# Residue replacements in a nanobody against a DUF4286 protein

The target is a DUF4286 domain-containing protein from Elizabethkingia.

Target sequence: MSVLSVTFHVESKVQPQWYDFLEKEFPGLIENLYDLEKYIFSEVSSSYIDEGKNYNLLMIFGDHEIRAGFLLNEMQNLSEIIHGKFSQEEVMIFITELNPITKKL

Starting nanobody, numbered sequentially along the chain: QVQLVESGGGSVQAGGSLRLSCAASGNISSLGAVGWFRQGPGKEREGVASILLKYGLTYYTDSVKGRFTISQDNAKNTIYLQMNSLKPEDTAMYFCAGSDDDSGLSLRPSFFDYWGRGTQVTVSS

The two are predicted to dock like this:
Amino acid sequence: MSVLSVTFHVESKVQPQWYDFLEKEFPGLIENLYDLEKYIFSEVSSSYIDEGKNYNLLMIFGDHEIRAGFLLNEMQNLSEIIHGKFSQEEVMIFITELNPITKKL
Amino acid sequence: QVQLVESGGGSVQAGGSLRLSCAASGNISSLGAVGWFRQGPGKEREGVASILLKYGLTYYTDSVKGRFTISQDNAKNTIYLQMNSLKPEDTAMYFCAGSDDDSGLSLRPSFFDYWGRGTQVTVSS
């Protein structure tokens, strides 16, 4: 099991368009990603964010090689779909690899 | 402290190509991200392309998509900007920028900590 954390920082001025994107397009985008075993998509709760909101896509892969293949082949496509709708100033993308130490699912 | 030095600028006719290089005084692989920016006469500095080095993820501003390619040569400790199908509108001072952050894919100038002095690109009609 390996995990990829993708955080989207969304500026306040585009929140209505972002909510519309989440409702109409995001579900189809996620379901079309190759080799994705499970995911959780969440709004981030934080008192440290002064402007905008963060959203996290937590992706679970079968192993490190499958995650590496996703980073090589699918992550760029995901980024381009987001930035086809929103400029990088409107929606920023942050990527963190997570390696589980313990789990209970 | 990382020092960045751009090279490969010059004059070219429209439709031509140039390759810019960004070399680091230290190890460029210690950076998280590298970006190319440009500033034309009387204009604000704008982002052109960026690469998140850990993953090879790239972003391009719309006006250069399909014409410019950012890439990394690990063996030469260098980041390139391949500039094809150049237009007079591409005339600018080009800057290489680096960030210690290895997670974000951005063209915001405030994301970048280190800046080169620039190299001039002039595209004539």
């Amino acid at each position: 099991m390996s995990v990829l954390s993708v955080t989207f920082h969304v500026e306040s001025k585009v929140q209505p368009q972002w909510y519309d994107f989440l409702e109409k397009e995001f579900p189809g985008l996620i379901e079309n990603l190759y080799d994705l075993e499970k995911y959780i998509f969440s709004e981030v709760s934080s008192s440290y964010i002064d402007e905008g909101k963060n959203y996290n896509l937590l992706m679970i892969f079968g192993d490190h090689e499958i995650r590496a293949g996703f980073l090589l082949n699918e992550m760029q496509n995901l980024s381009e779909i987001i930035h086809g709708k929103f400029s990088q100033e409107e929606v920023m993308i942050f990527i963190t690899e997570l390696n589980p130490i313990t789990k209970k699912l | 402290q990382v020092q960045l030095v751009e090279s490969g600028g010059g004059s070219v006719q429209a439709g031509g190509s140039l390759r810019l290089s960004c070399a680091a005084s230290g190890n460029i692989s210690s950076l998280g991200a590298v970006g190319w920016f440009r500033q034309g006469p009387g204009k604000e500095r704008e982002g052109v392309a960026s690469i998140l080095l850990k993953y090879g993820l790239t972003y391009y501003t719309d006006s250069v998509k399909g014409r410019f390619t950012i890439s990394q040569d690990n063996a030469k400790n260098t980041i390139y900007l391949q500039m094809n199908s150049l237009k007079p509108e591409d005339t600018a001072m080009y800057f290489c920028a680096g960030s210690d952050d290895d997670s974000g894919l951005s063209l915001r100038p405030s994301f970048f900590d280190y800046w080169g002095r620039g190299t001039q690109v002039t595209v004539s009609s």

All structures and binding effects here are computed estimates that would need confirming by experiment.

## T58I and S106D

Predicted binding verdict for T58I and S106D in the binder: greatly worsened. In the starting design, our incumbent, CDR2 residue Thr58 hydrogen-bonds to target Gln76 through both backbone and side chain, while CDR3 residue Ser106 grazes target Gln88 and Met92. Isoleucine lacks the hydroxyl and aspartate adds a charge. The variant has no reliable pose, so we cannot see which matters.

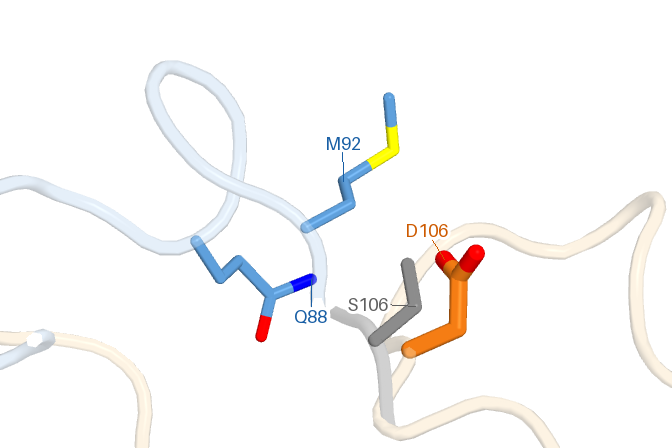
S106D near target Gln88 and Met92, with the old side chain gray, the new one orange and target residues blue. Throughout, dashed lines are the polar contacts of just the one model drawn; the text counts only contacts that most of the models share.

## D100E and R108L

The binder bearing D100E and R108L is predicted to perform like the incumbent. CDR3 position 100 makes no stable contact with either side chain. Leucine at 108 gives up arginine's salt bridge to target Glu11 and hydrogen bond to the Glu89 backbone, but still packs against Glu89 and Met92. Packing may therefore matter more here than charge. The incumbent stays.

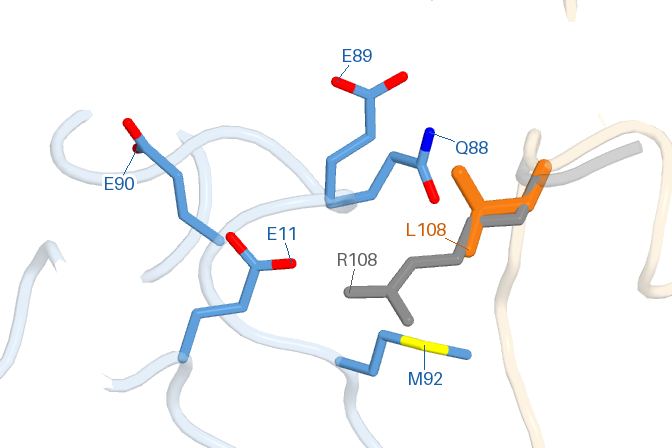
R108L with target Glu11, Gln88, Glu89, Glu90 and Met92.

## Y55N and Y59I

Y55N and Y59I are evaluated together, and the predicted effect on binding is strongly unfavorable. In CDR2, Tyr55 lies against target Leu71, Ile95 and Glu97 and hydrogen-bonds to Glu97, while Tyr59 rests on target His83 and Gln88. No dependable pose emerges, plausibly because the smaller side chains cannot cover the same surfaces.

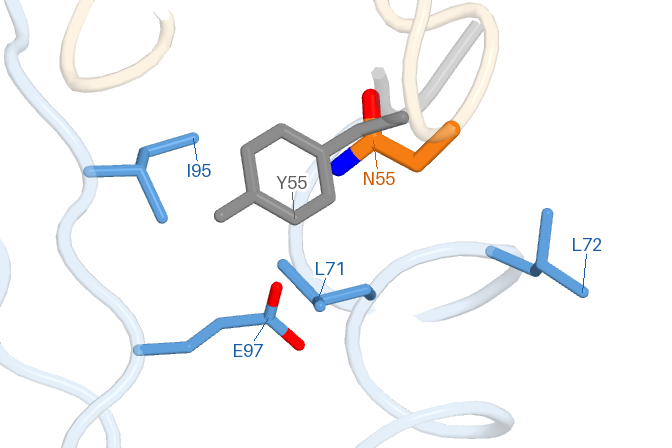
Y55N with target Leu71, Leu72, Ile95 and Glu97.

## T58D and L107R

For T58D with L107R, the computed verdict is much weaker binding. Both replacements put charge beside target glutamines: Thr58 bonds to Gln76, and CDR3 residue Leu107 packs on Gln88 and bonds to it through the backbone. Neutral glutamine offers no countercharge, though without a trustworthy pose this explanation is conjecture.

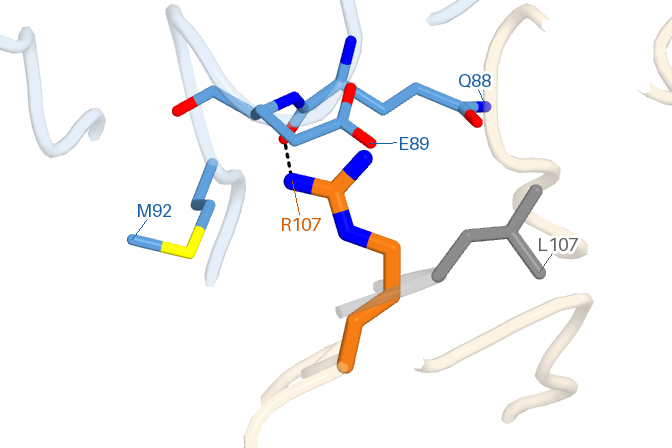
L107R with target Gln88, Glu89 and Met92.

## L52F and S103Y

The design bearing L52F and S103Y falls far below the incumbent in predicted binding. Leu52 in CDR2 only brushes target Ile95, whereas Ser103 in CDR3 pairs with that strand residue backbone to backbone. The variant cannot be placed with confidence. Such pairing needs a close approach, which the added rings might obstruct.

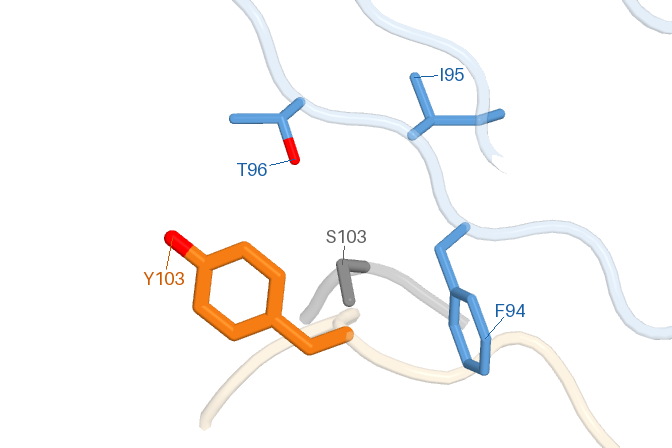
S103Y with target Phe94, Ile95 and Thr96.

## L52V and L107Y

When L52V and L107Y are assessed for binding, the computed call is strongly unfavorable. Valine shortens a side chain at the fringe of target Ile95, and tyrosine enlarges the one against target Gln88. Crowding at Gln88 is possible, but no reliable pose is available to separate the effects.

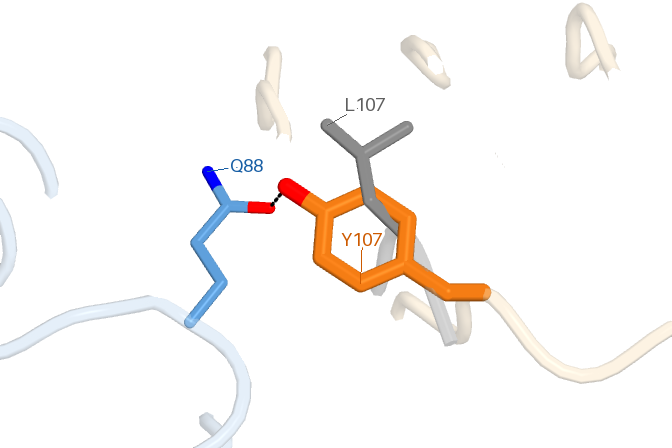
L107Y beside target Gln88.

## T58I and S106G

Predicted binding verdict for T58I with S106G: improved. Ile58 keeps the backbone hydrogen bond to target Gln76 and loses the side-chain one. Gly106 still grazes target Gln88 and Met92, and binder Arg108 gains a hydrogen bond to target His9.

This design differs from the first variant only at 106, so glycine is clearly preferred to aspartate there, perhaps because the loop needs flexibility or dislikes negative charge. Both replacements enter the new incumbent.

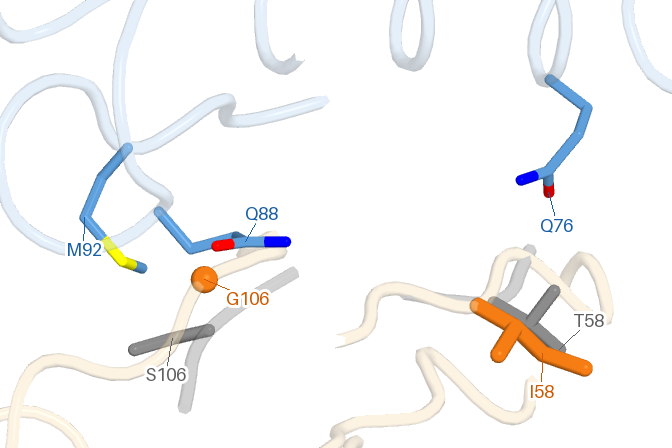
S106G and T58I with target Gln76, Gln88 and Met92.

## S103Y and P109R

The binder carrying S103Y and P109R is expected to underperform the incumbent by a wide margin. Tyr103 loses the backbone pairing with target Ile95, and Arg109 in CDR3 lacks proline's light contact with target Glu89. Elsewhere, binder Tyr55 and Arg108 lose their hydrogen bonds to Glu97 and His9, and Leu107 stops packing on Gln88. The disturbance seems to spread across both loops.

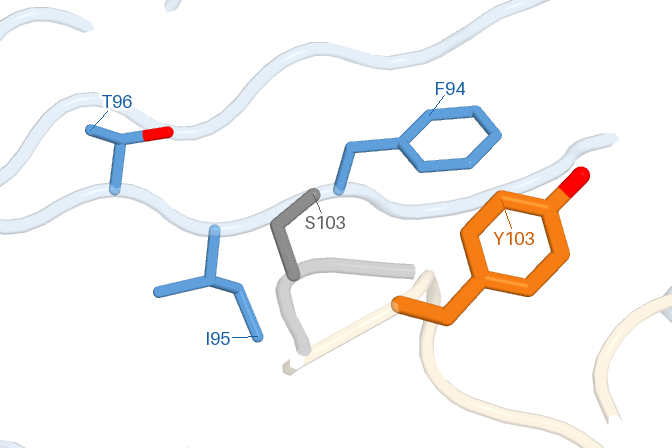
S103Y shown with target Phe94, Ile95 and Thr96.

## Y55E and Y59E

For Y55E and Y59E, the modelled effect on binding is strongly unfavorable. The tyrosines' broad contacts, with target Leu71, Ile95 and Glu97 and with His83 and Gln88, give way to no credible pose. Glutamate is a poor substitute for aromatic packing, and at 55 it could also repel target Glu97.

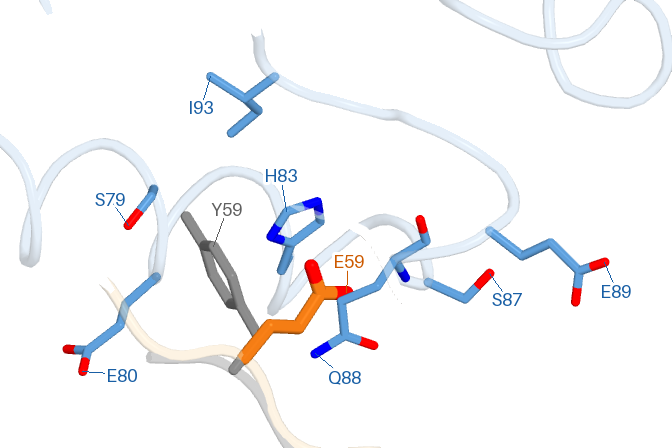
Y59E laid onto the earlier design's pose, with target Ser79, Glu80, His83, Ser87, Gln88, Glu89 and Ile93.

## D101N and G104P

With D101N and G104P in CDR3, the computed binding verdict is an improvement. Asn101 loses aspartate's faint contact with target Phe94. Gly104 only skims target Met92, Ile93 and Phe94, but Pro104 packs against Phe94. Binder Leu57 gains packing on Ile95, and Ser103 adds a hydrogen bond to the Ile95 backbone.

Proline may both supply nonpolar surface and stiffen the loop, although its effect is not isolated. The gain comes despite losing the bonds from binder Tyr55 to Glu97 and Arg108 to His9, and Leu107's packing on Gln88. This design becomes the incumbent.

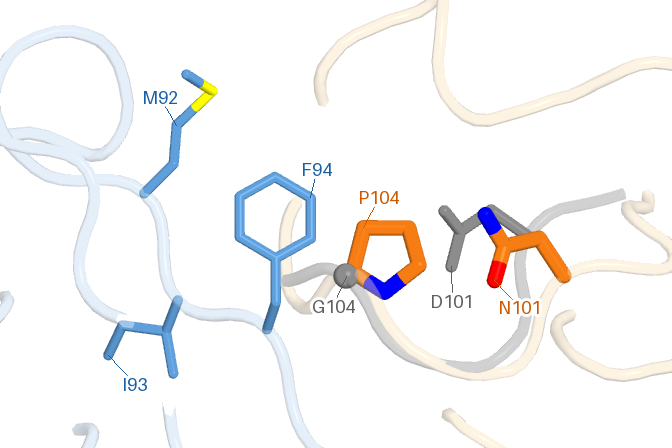
G104P and D101N with target Met92, Ile93 and Phe94.

## I58T and S103L

The design bearing I58T and S103L is predicted to underperform the incumbent. Thr58 recovers its side-chain bond to target Gln76, but Leu103 loses serine's bonds to target Ile95 and finds no lasting contact. Binder Lys54 also loses its salt bridge to Glu97. Tyr55 now bonds to the Ile95 backbone and Pro104 packs on Met92, apparently without making up the difference.

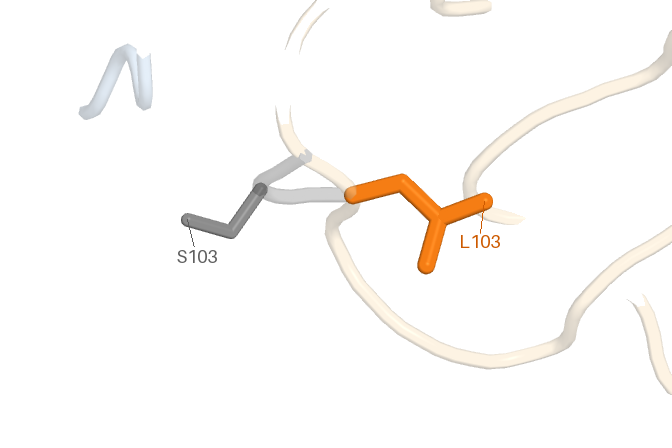
S103L with the old binder laid onto the new pose and no target residue close enough to draw.

## Y55H and S103M

Taken together, Y55H and S103M receive a strongly unfavorable binding prediction, and the complex has no well-defined pose. Histidine offers a smaller, more polar ring to target Leu71, Ile95 and Glu97, while methionine removes the hydroxyl that bonds to the Ile95 backbone. Either could loosen the hold on this strand.

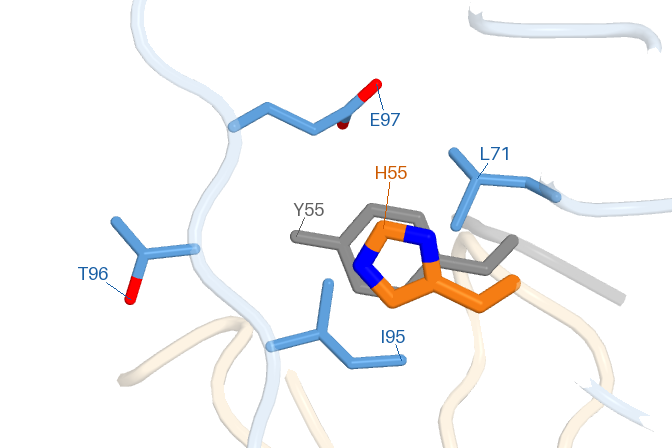
Y55H with target Leu71, Ile95, Thr96 and Glu97.

## I58T and L107S

Expected binding verdict for I58T and L107S: improved. Each position keeps its backbone hydrogen bond and adds one from the side chain, Thr58 to target Gln76 and Ser107 to target Gln88. Binder Arg108 also gains packing on Gln88. Small hydroxyl side chains seem well matched to these amides, and both enter the new incumbent. Since I58T is compatible with a gain, S103L is the likelier cause of their earlier joint loss.

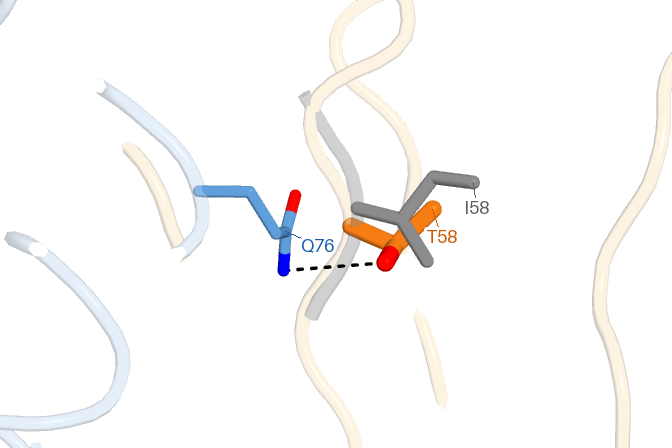
I58T beside target Gln76.

## Y55H and L57W

The binder bearing Y55H and L57W trails the incumbent badly in modelled binding. Leu57 in CDR2 lies against Met75 and Gln76 of a target helix, where tryptophan may be too large. Histidine again replaces the tyrosine covering target Leu71, Ile95 and Glu97. With no convincing pose, neither can be blamed alone.

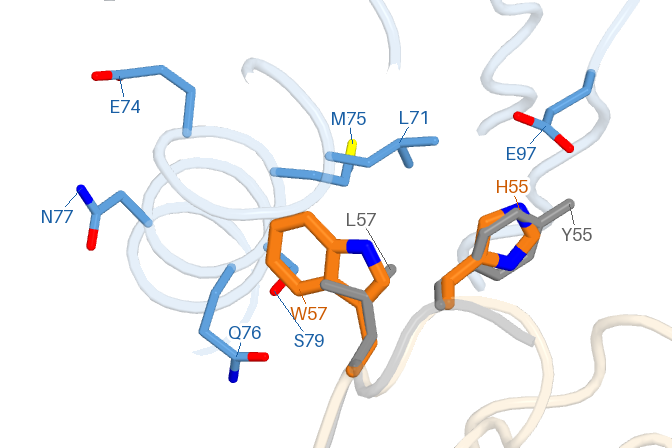
L57W and Y55H laid onto the earlier design's pose, with target Leu71, Glu74, Met75, Gln76, Asn77, Ser79 and Glu97.

## S103Y and S107N

S103Y and S107N are evaluated for binding, and the predicted call is unfavorable. Asn107 preserves serine's hydrogen bonds to target Gln88. Tyr103 packs on target Phe94 but forfeits the bonds to Ile95, and binder Phe111 loses its packing on Met92. The contacts thus point toward 103, where aromatic packing seems a poor trade for strand pairing.

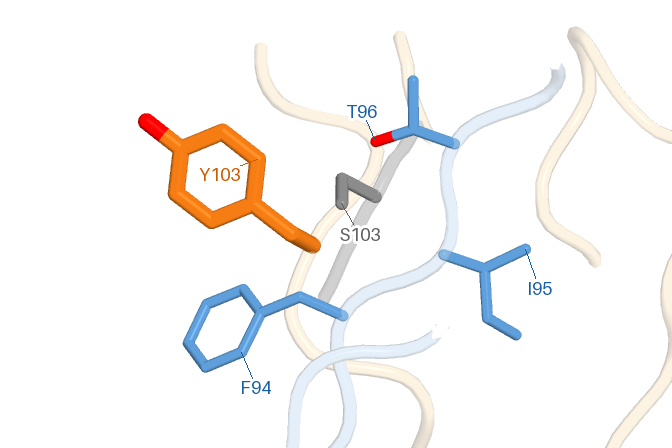
S103Y alongside target Phe94, Ile95 and Thr96.

## D102F and S107I

For D102F and S107I in CDR3, the computed binding verdict is a decline. Position 102 only brushes target Ile95 either way, so the new ring adds little contact. Ile107 keeps the backbone bond to target Gln88 but cannot make the side-chain one, a plausible source of the loss.

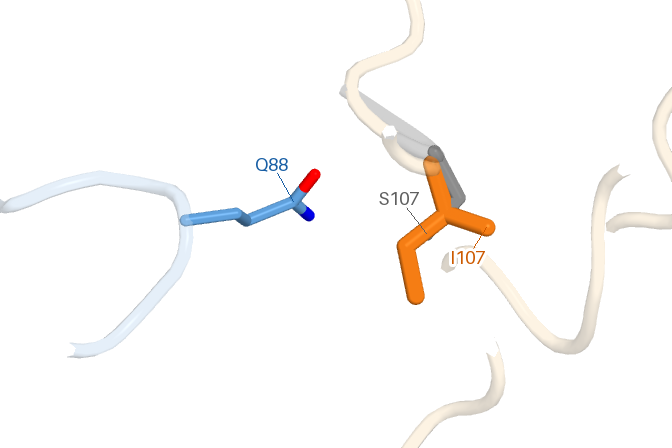
S107I beside target Gln88.

## Y55M and P109L

The design carrying Y55M and P109L is predicted to outperform the incumbent, and takes its place. Met55 retains tyrosine's packing on target Leu71, Ile95 and Glu97, suggesting that this patch needs nonpolar reach more than a ring. Position 109 has no stable target contact before or after. Elsewhere, binder Ser103 gains a hydrogen bond to Thr96 and Leu105 gains packing on Ile95. Either replacement might let CDR3 settle more closely on the strand.

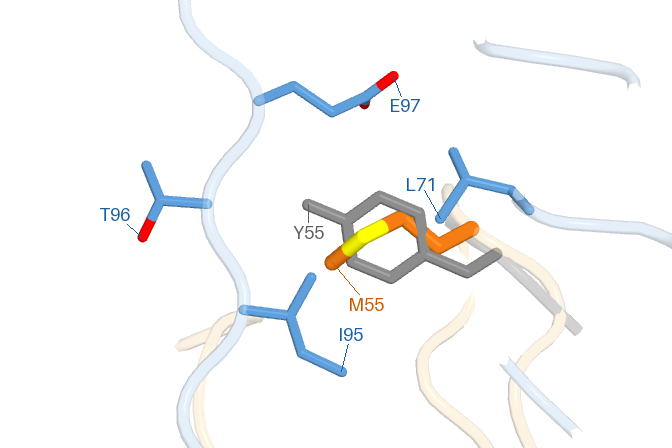
Y55M with target Leu71, Ile95, Thr96 and Glu97.

## L52F and G56Q

The predicted effect of L52F and G56Q on binding is strongly unfavorable. Both enlarge CDR2 residues with only marginal contacts, Leu52 to target Ile95 and Gly56 to target Gln76. No reliable pose results, and those slight contacts do not explain the loss. The loop's own shape may depend on these residues.

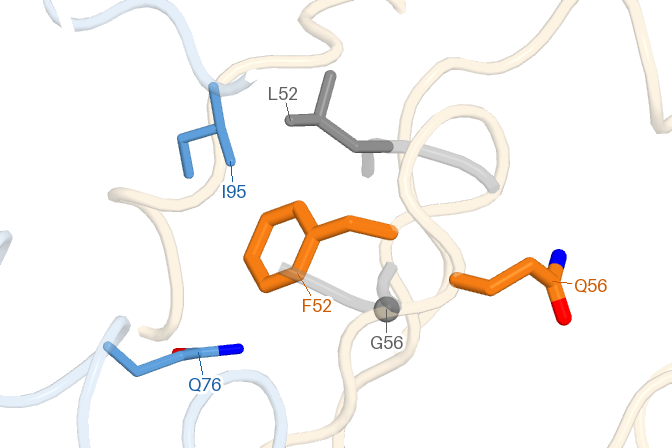
L52F and G56Q with target Gln76 and Ile95.

## The resulting design

The best design overall carries Y55M, D101N, G104P, S106G, L107S and P109L, with position 58 back at threonine. Its predicted binding is far better than at the start, and its interface is modelled with confidence.

Final sequence: QVQLVESGGGSVQAGGSLRLSCAASGNISSLGAVGWFRQGPGKEREGVASILLKMGLTYYTDSVKGRFTISQDNAKNTIYLQMNSLKPEDTAMYFCAGSDNDSPLGSRLSFFDYWGRGTQVTVSS

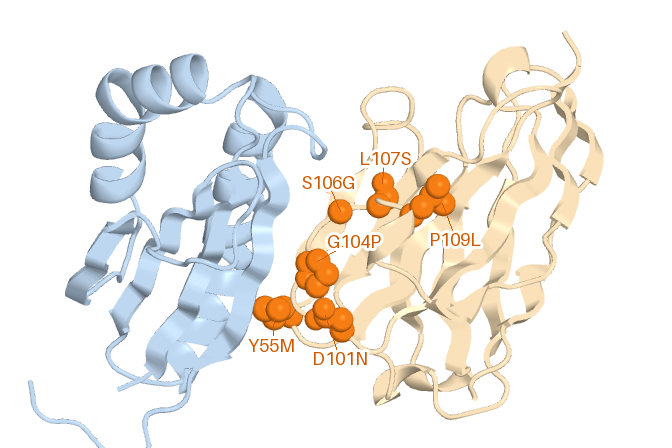
The whole final complex, with the target pale blue, the binder pale orange and side chains that differ from the start as orange spheres.

## What this target wants from a binder

The predictions favor a CDR3 that pairs with the target strand, binder Ser103 with Ile95 and Leu105 with Ile93. Serine at 103 also bonds to the Ile95 backbone and to Thr96, and every design with a bulkier residue there loses ground. Nonpolar surface accompanies the pairing: binder Pro104 on Phe94, Leu105 on Ile95, and Arg108 and Phe111 on Met92.

In CDR2, the favored designs place methionine or tyrosine at 55 over target Leu71 and Ile95, and Leu57 against Met75 and Gln76. They keep Tyr59 on His83 and Gln88, and Lys54 as a salt-bridge partner for Glu97. Small hydroxyl side chains at binder 58 and 107 appear to suit target Gln76 and Gln88, although the bond from the side chain at 58 is not essential.

The predictions argue against aspartate at binder 106, where glycine does better, and against bulk at 103. They also caution against polar residues at 55, charge at 58 or 107, replacing Leu52 or Tyr59, and enlarging 56 or 57. Because these replacements all come in pairs, most of the individual preferences remain inferences.